Sequence changes in a minibinder against a bacterial cupin

The starting design is an 89-residue minibinder, modelled with one strand running along a strand of its target, a bacterial cupin, and with its first and third helices resting on the target's sheet.

Target sequence: MEVGFTTTGAGDHTALYQGLPGGVCPCPHYGYVFKGTIRCRYPGQDVADEVARTGDVYYFEPGHVLIYEEETEALELNPAEQLNVLMDHVESVARRASG

Starting design: NNHERVNPPLGMIYESVVLPDEAGEAMAEAFEIFLQGAKNKKERKRKLRKAISILANLAKEAAKQGITKLADALEKIVKALKEELAAIN

Predicted structure:
Amino acid sequence: MEVGFTTTGAGDHTALYQGLPGGVCPCPHYGYVFKGTIRCRYPGQDVADEVARTGDVYYFEPGHVLIYEEETEALELNPAEQLNVLMDHVESVARRASG
Amino acid sequence: NNHERVNPPLGMIYESVVLPDEAGEAMAEAFEIFLQGAKNKKERKRKLRKAISILANLAKEAAKQGITKLADALEKIVKALKEELAAIN
């Protein structure tokens, strides 16, 4: 397990997951929101969005995309291997966007 | 081992620490207790006290190990949960 500390600006991260299998995050996330709002969507599933706000503990299952509805500060607890797959993908997307 | 990742196009900063298995399991247990919900005030208080105890012990251990960012974050969570506990009549 790996514990992470995130600060993320407001933004819809749906497009970020393109290129991953199914266009979704493969990593489950436990977390706690210090400040902000995260919407968790499960594309292609008949499941309502999950929303975590300031003071909420959350568990987002694999198969999600995240929308940060405002600047968000969180602690996350993640399986290290699946997180590395996600973060390597995220870094490669950022590299292409930056040139 | 600490990791830092910065993704300017997403406005994201990510830092991480790898946990020993026992610490990760304890933190997951505390979060699971929070996620389960509660039937009544007594059960809510009991669950809050248990989660606070686990996280406070993890914060103390992180501080002893010099993992200051983790200790500070866990202490913030513990403080918020103690305030929630105090608000239950």

All structures and mutation effects here are inferred from computation, not measured.

In the binder's second strand and the following loop, Gly11, Ile13, Glu15, Val17 and Leu19 form backbone hydrogen bonds with target Gly9, Thr7, Phe5, Val3 and Met1, respectively. The helices cover a largely hydrophobic surface that includes target Phe5, Tyr30, Phe34, Val57 and Leu75. Binder Arg5 and Tyr14 reach a target helix around Met87. Each candidate is built from and compared with the template, the best design so far.

Does N7W/M27L/A28I enhance predicted binding? No, it is essentially unaltered, and the template stays. In the binder's first strand, Trp7 lies against target Met87, Val90, Glu91 and Ala94, a helix that Asn7 only grazed. In the first helix, Ile28 adds contact with target Leu77, while Leu27 loses methionine's contact with target Val3. Binder Arg5 also loses its hydrogen bond to target Asn84, so gains and losses may cancel.

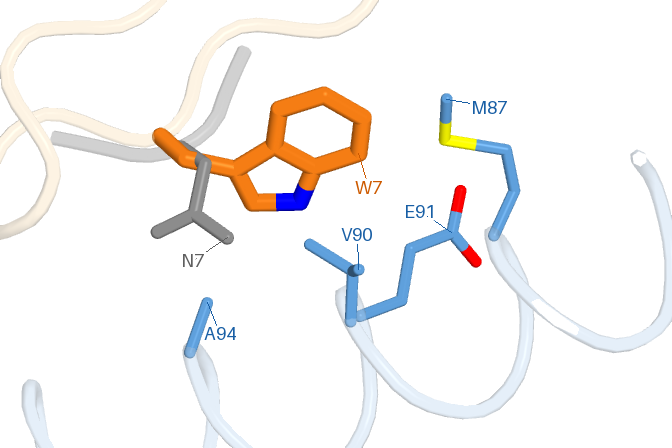
N7W is shown with the old side chain in gray, the new one in orange, and target Met87, Val90, Glu91 and Ala94 in blue. In every panel, a dashed line is a polar contact in that particular model; a bond that most other predictions lack is treated as absent in the text.

For V18K, in which direction does predicted binding move? There is no clear change. Val18, in the binder's second strand, rests against target Glu2, whereas lysine only brushes target Met1 and Glu2. Placing opposite charges near each other produces no salt bridge here, and valine stays.

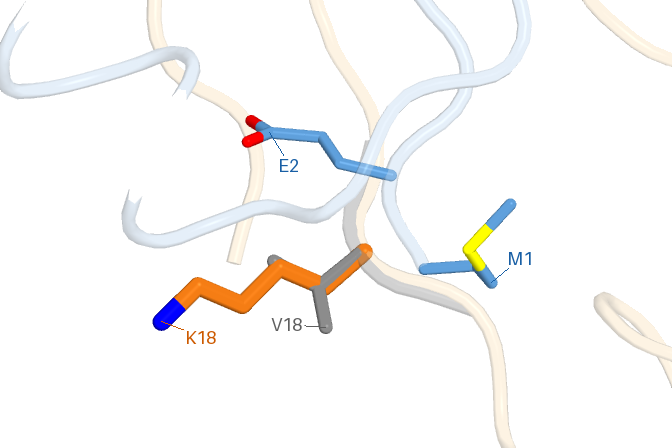
V18K is shown beside target Met1 and Glu2.

If we make L10S, do we lose predicted affinity? No, it is roughly kept. This binder loop position still touches target His13, but the small, polar serine no longer reaches target Leu16. New contacts from binder Met12 to target Thr6 and Tyr68 may offset this and other losses, including the backbone bond between binder Gly11 and target Gly9. The template is unchanged.

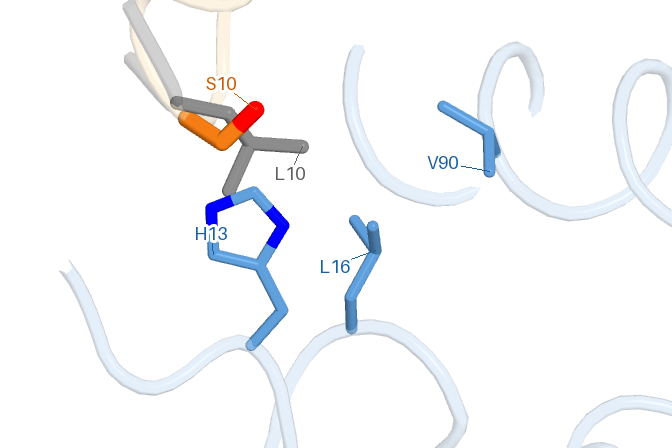
L10S is shown with target His13, Leu16 and Val90.

Does R5W/V17F/F31W enhance predicted binding? No, it reduces it, and the candidate is set aside. Binder Phe17 adds packing against target Val3 and Phe5, and Trp31 hydrogen-bonds to the backbone of target Gly31. In the first strand, however, Trp5 gives up arginine's salt bridges to target Asp88 and Glu91 and its hydrogen bond to target Asn84. Losing the charge match with this acidic helix is a plausible cause, though no mutation is isolated.

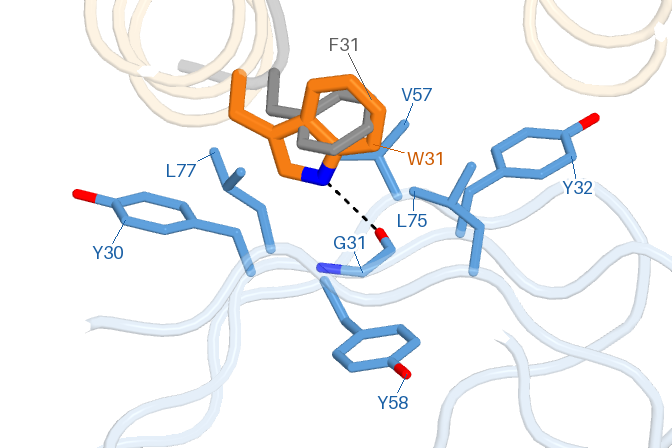
F31W is shown among target Tyr30, Gly31, Val57 and Leu75.

For S16G/G24A/K76R, which way does predicted binding go? Upward: it improves, and this candidate becomes the template. In the binder's third helix, Arg76 keeps lysine's contact with target Phe34 and adds a salt bridge to target Glu73. In the first helix, Ala24 supplies a methyl group that meets target Met1, which glycine hardly reached. Gly16 loses serine's hydrogen bond to target Glu2, but binder Tyr14 now bonds to that residue and binder His3 packs against it. Any of these changes could contribute.

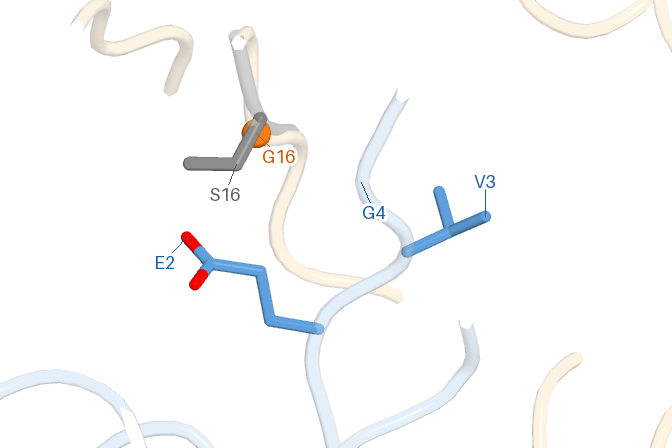
S16G is shown beside target Glu2, Val3 and Gly4.

If we make K69F, do we lose predicted affinity? No, we gain it, and Phe69 joins the template. Lys69, in the binder's third helix, lay against target Phe5, while the new ring covers both Gly4 and Phe5. Glycine leaves the strand's surface open, which probably suits a flat hydrophobic ring better than a flexible charged chain. Nearby packing shifts too, with binder Leu70 and Ala73 leaving target Phe5 and gaining target Leu75 and Phe34, respectively.

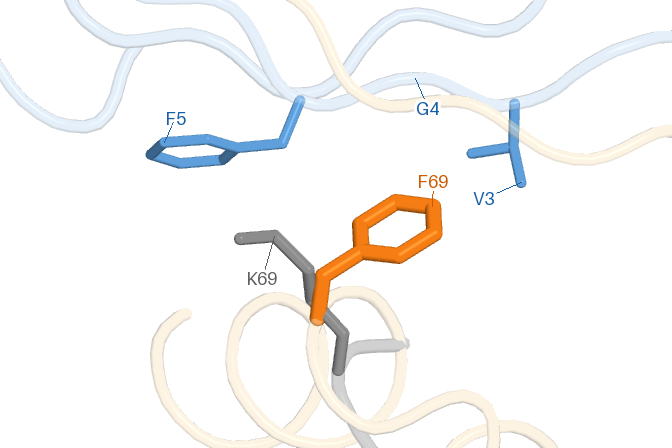
K69F is shown with target Val3, Gly4 and Phe5.

Does L74V enhance predicted binding? No, it stays about the same. Leu74, in the binder's third helix, touches target Leu75, and the shorter valine nearly loses that contact. It seems to contribute little, and the template keeps leucine.

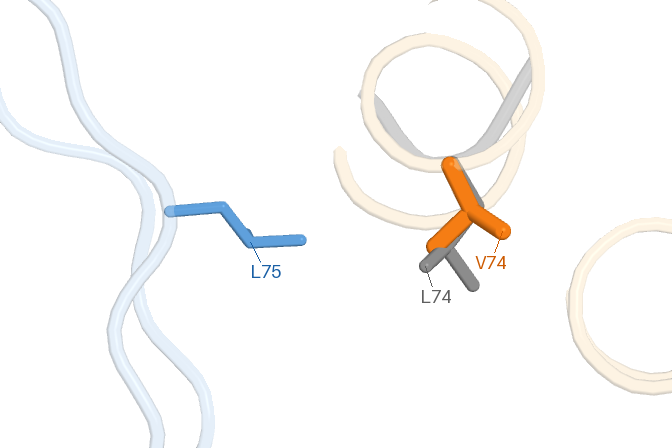
L74V is shown next to target Leu75.

For L10Y/V17R/F69H, what is the direction of any predicted change? Sharply downward, so the template stands. Binder Tyr10 still contacts target His13 and Leu16 but lacks the backbone bond that the template's Leu10 makes to target Gly9. Arg17 preserves the strand pairing with target Val3. His69, smaller and more polar than phenylalanine, leaves target Gly4 and scarcely meets Phe5. That loss probably matters, given the gain from K69F, but the other mutations may share in so large a drop.

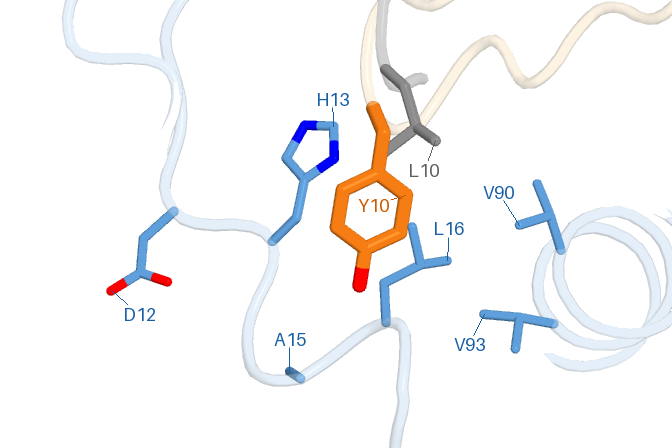
L10Y is shown with target His13, Leu16 and neighboring residues.

If we make R5N/V18Y/A73T, do we lose predicted affinity? Yes, it falls, and none of these mutations is kept. Binder Asn5 hydrogen-bonds to target Glu91 but, being neutral, cannot replace arginine's salt bridges. Tyr18 stays at the margin of the interface, and Thr73 adds contact with target Phe5. As with R5W, suspicion falls on the loss of arginine, although other mutations again accompany it.

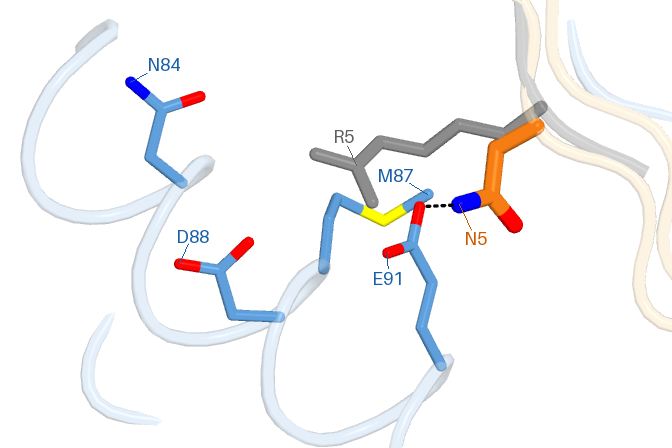
R5N is shown with target Asn84, Met87, Asp88 and Glu91.

Does V17E enhance predicted binding? No, it is much the same, and Val17 stays. Either residue at this binder position pairs with target Val3 through its backbone, which probably explains why adding a charge makes so little difference.

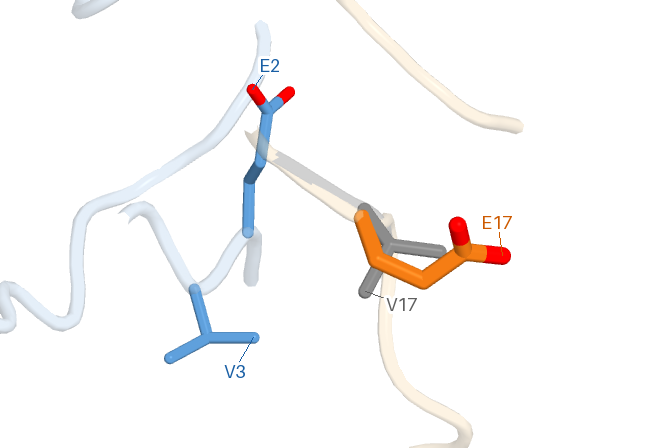
V17E is shown beside target Glu2 and Val3.

For F31Y, does predicted binding move up or down? It moves in neither direction. In the binder's first helix, both rings sit against target Tyr30, Gly31, Tyr32 and Val57. Tyrosine adds a hydrogen bond to the backbone of target Leu75, which may only repay the cost of taking its hydroxyl out of water. Phe31 is retained.

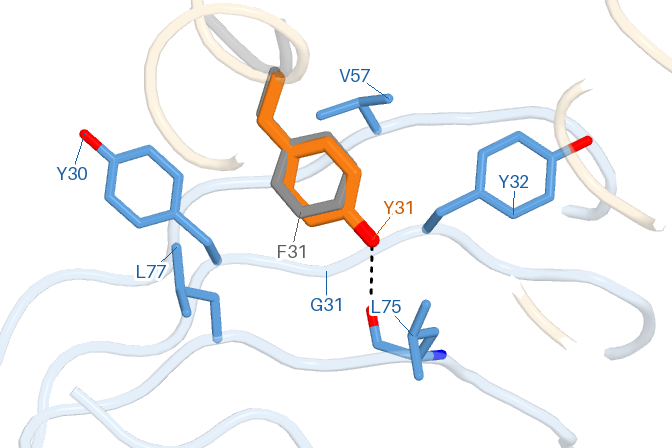
F31Y is shown among target Tyr30, Gly31, Tyr32, Val57 and Leu75.

If we make I13T/E15I/M27I, do we lose predicted affinity? No, it holds about level, and the template remains. Binder Thr13 and Ile15 preserve the backbone bonds to target Phe5, Thr6 and Thr7, with Thr13 adding a hydrogen bond to Thr7. Binder Ile27 covers target Val3 and Leu77 as methionine did. Branched side chains such as threonine and isoleucine generally suit strands, which may help the pairing survive.

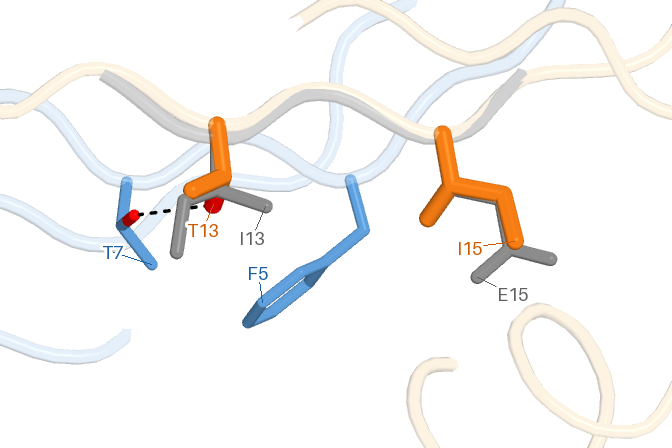
I13T and E15I are shown with target Phe5 and Thr7.

Does I13V enhance predicted binding? No, it is effectively unaltered. Shortening this binder side chain leaves its backbone bonds to target Thr6 and Thr7 intact, so isoleucine's extra carbon appears dispensable. With no gain, the template keeps Ile13.

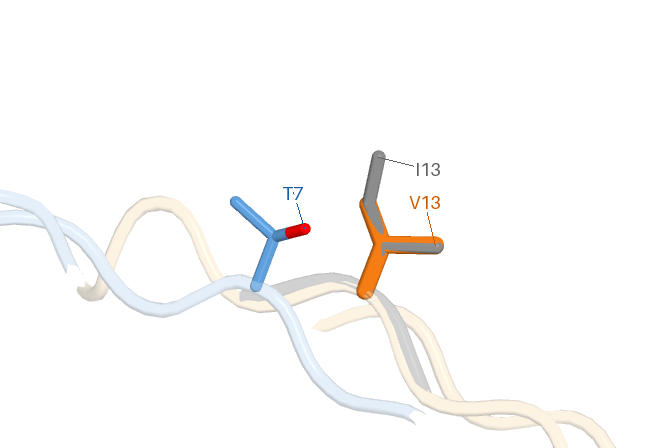
I13V is shown next to target Thr7.

For R5K/Y14F/F34Y, which way does predicted binding shift? Downward: it deteriorates, and the candidate is dropped. Binder Lys5 keeps a positive charge yet makes no lasting contact with the target, suggesting that arginine's reach and hydrogen-bonding geometry also matter. Binder Phe14 lacks the hydroxyl that bonded to target Glu2 and loses contact with target Met87. Binder Tyr34 touches target Val57 much as before. The losses at positions 5 and 14 are the likelier causes, but they cannot be separated.

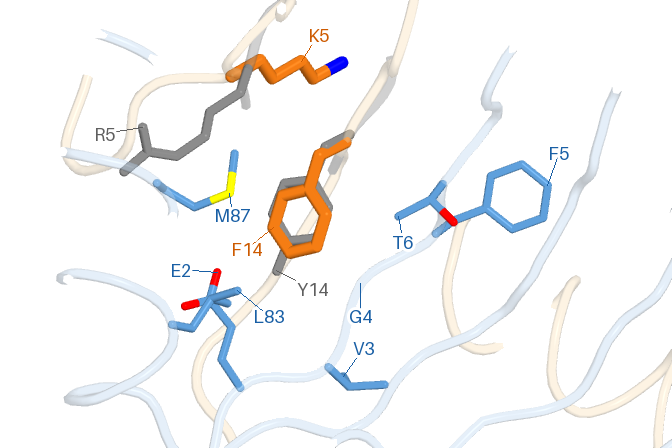
Y14F and R5K are shown with target Glu2, Gly4, Thr6, Leu83 and Met87.

If we make R5F/F31H/R76S, do we lose predicted affinity? Yes, it falls steeply, and the template stays. The binder cannot be placed reliably on the target, so there are no new contacts to interpret. In the template, Arg5 pairs with target Asp88 and Glu91, Phe31 covers the patch around target Tyr30, and Arg76 pairs with target Glu73. Disturbing all these sites together may leave too little to hold the binder in position.

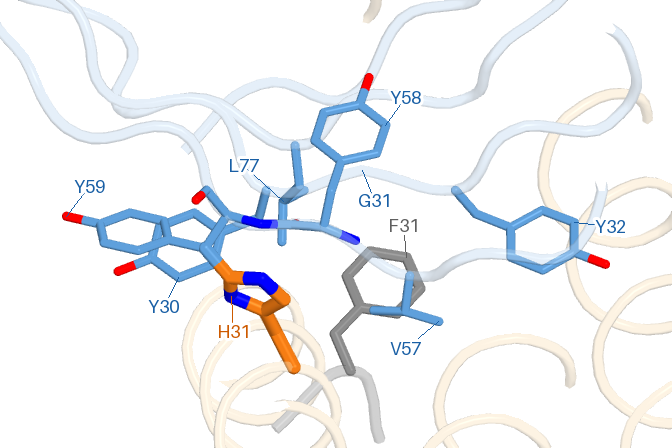
The F31H site is shown with target Tyr30, Gly31, Tyr32 and Val57.

Does E15D enhance predicted binding? No, it hardly changes, and Glu15 stays. The shorter aspartate keeps both the negative charge and the backbone bond to target Phe5. Together with the earlier isoleucine, this suggests that binder position 15 works mainly through its backbone.

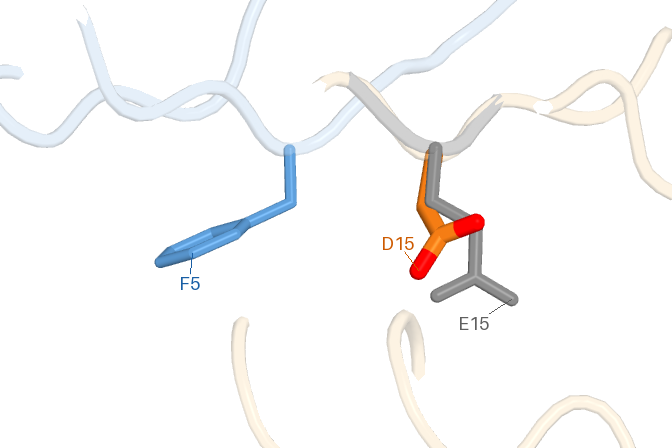
E15D is shown beside target Phe5.

For F69V, in which direction does predicted binding move? Downward, so the template keeps Phe69. Valine loses the ring's contact with target Gly4 and only skims target Phe5. This single mutation suggests that hydrophobicity alone is insufficient at binder position 69, where the side chain also needs the size to reach across the target strand.

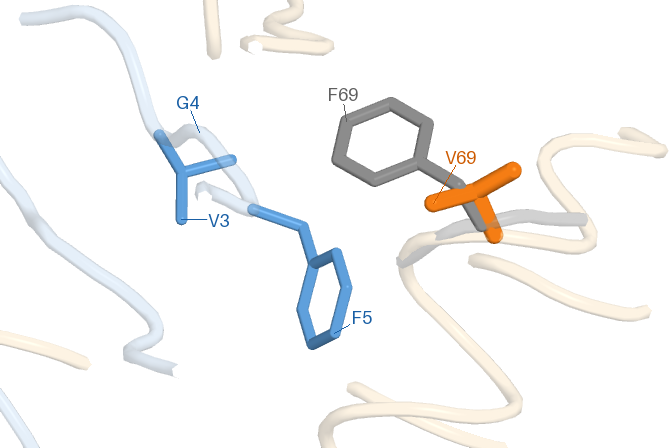
F69V is shown with target Val3, Gly4 and Phe5.

If we make I13E/Y14R/E32Q, do we lose predicted affinity? Yes, it falls, and the mutations are not carried forward. Binder Arg14 forms a salt bridge with target Glu2 but gives up tyrosine's packing against target Leu83 and Met87, while binder His3 loses its hold on Glu2. Binder Glu13 keeps the backbone bond to target Thr7 but loses that to Thr6, and Gln32 preserves the contacts with target Tyr30. The new salt bridge may be a poor trade for the aromatic packing, though Y14R is not tested alone.

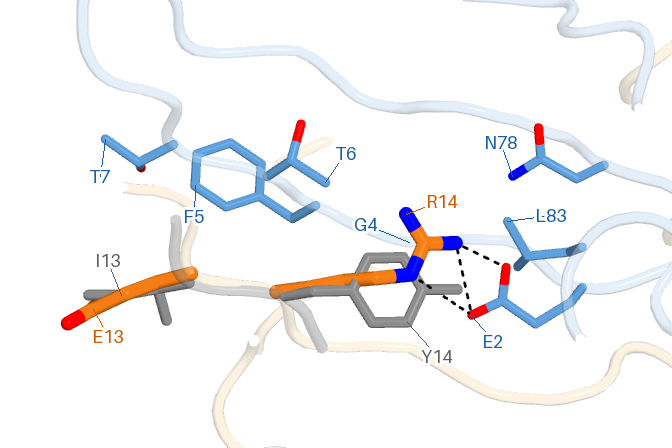
Y14R and I13E are shown with target Glu2, Gly4, Thr6, Thr7 and Leu83.

The best design overall carries S16G/G24A/K69F/K76R. It is predicted to bind far better than the starting design, and its interface is modelled with confidence.

Final design: NNHERVNPPLGMIYEGVVLPDEAAEAMAEAFEIFLQGAKNKKERKRKLRKAISILANLAKEAAKQGITFLADALERIVKALKEELAAIN

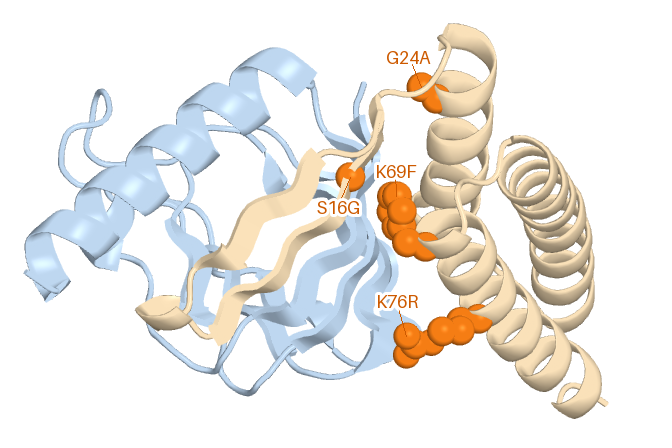
The final complex is shown with the target in pale blue, the binder in pale orange, and the side chains that differ from the start as orange spheres.

Against this target, the predictions favor a binder strand that pairs with the stretch from target Met1 to Gly9. Binder positions 13, 15 and 17 contribute mainly through their backbones and accept some variety in side chain. Over the target's sheet, the favored side chains are hydrophobic. The clearest case is phenylalanine at binder position 69, covering target Gly4 and Phe5, while either phenylalanine or tyrosine serves at position 31, against target Tyr30 and Val57.

Evidence from combined mutations also favors arginine at binder position 5, facing target Asp88 and Glu91, and tyrosine at position 14, linking target Glu2 with Leu83 and Met87. Binder Arg76, facing target Glu73, is favored as a set with the small residues Gly16 and Ala24. The predictions argue against a small or polar residue at position 69, against replacing Arg5 or Tyr14, and against assuming that extra bulk or another hydrogen bond will improve the interface.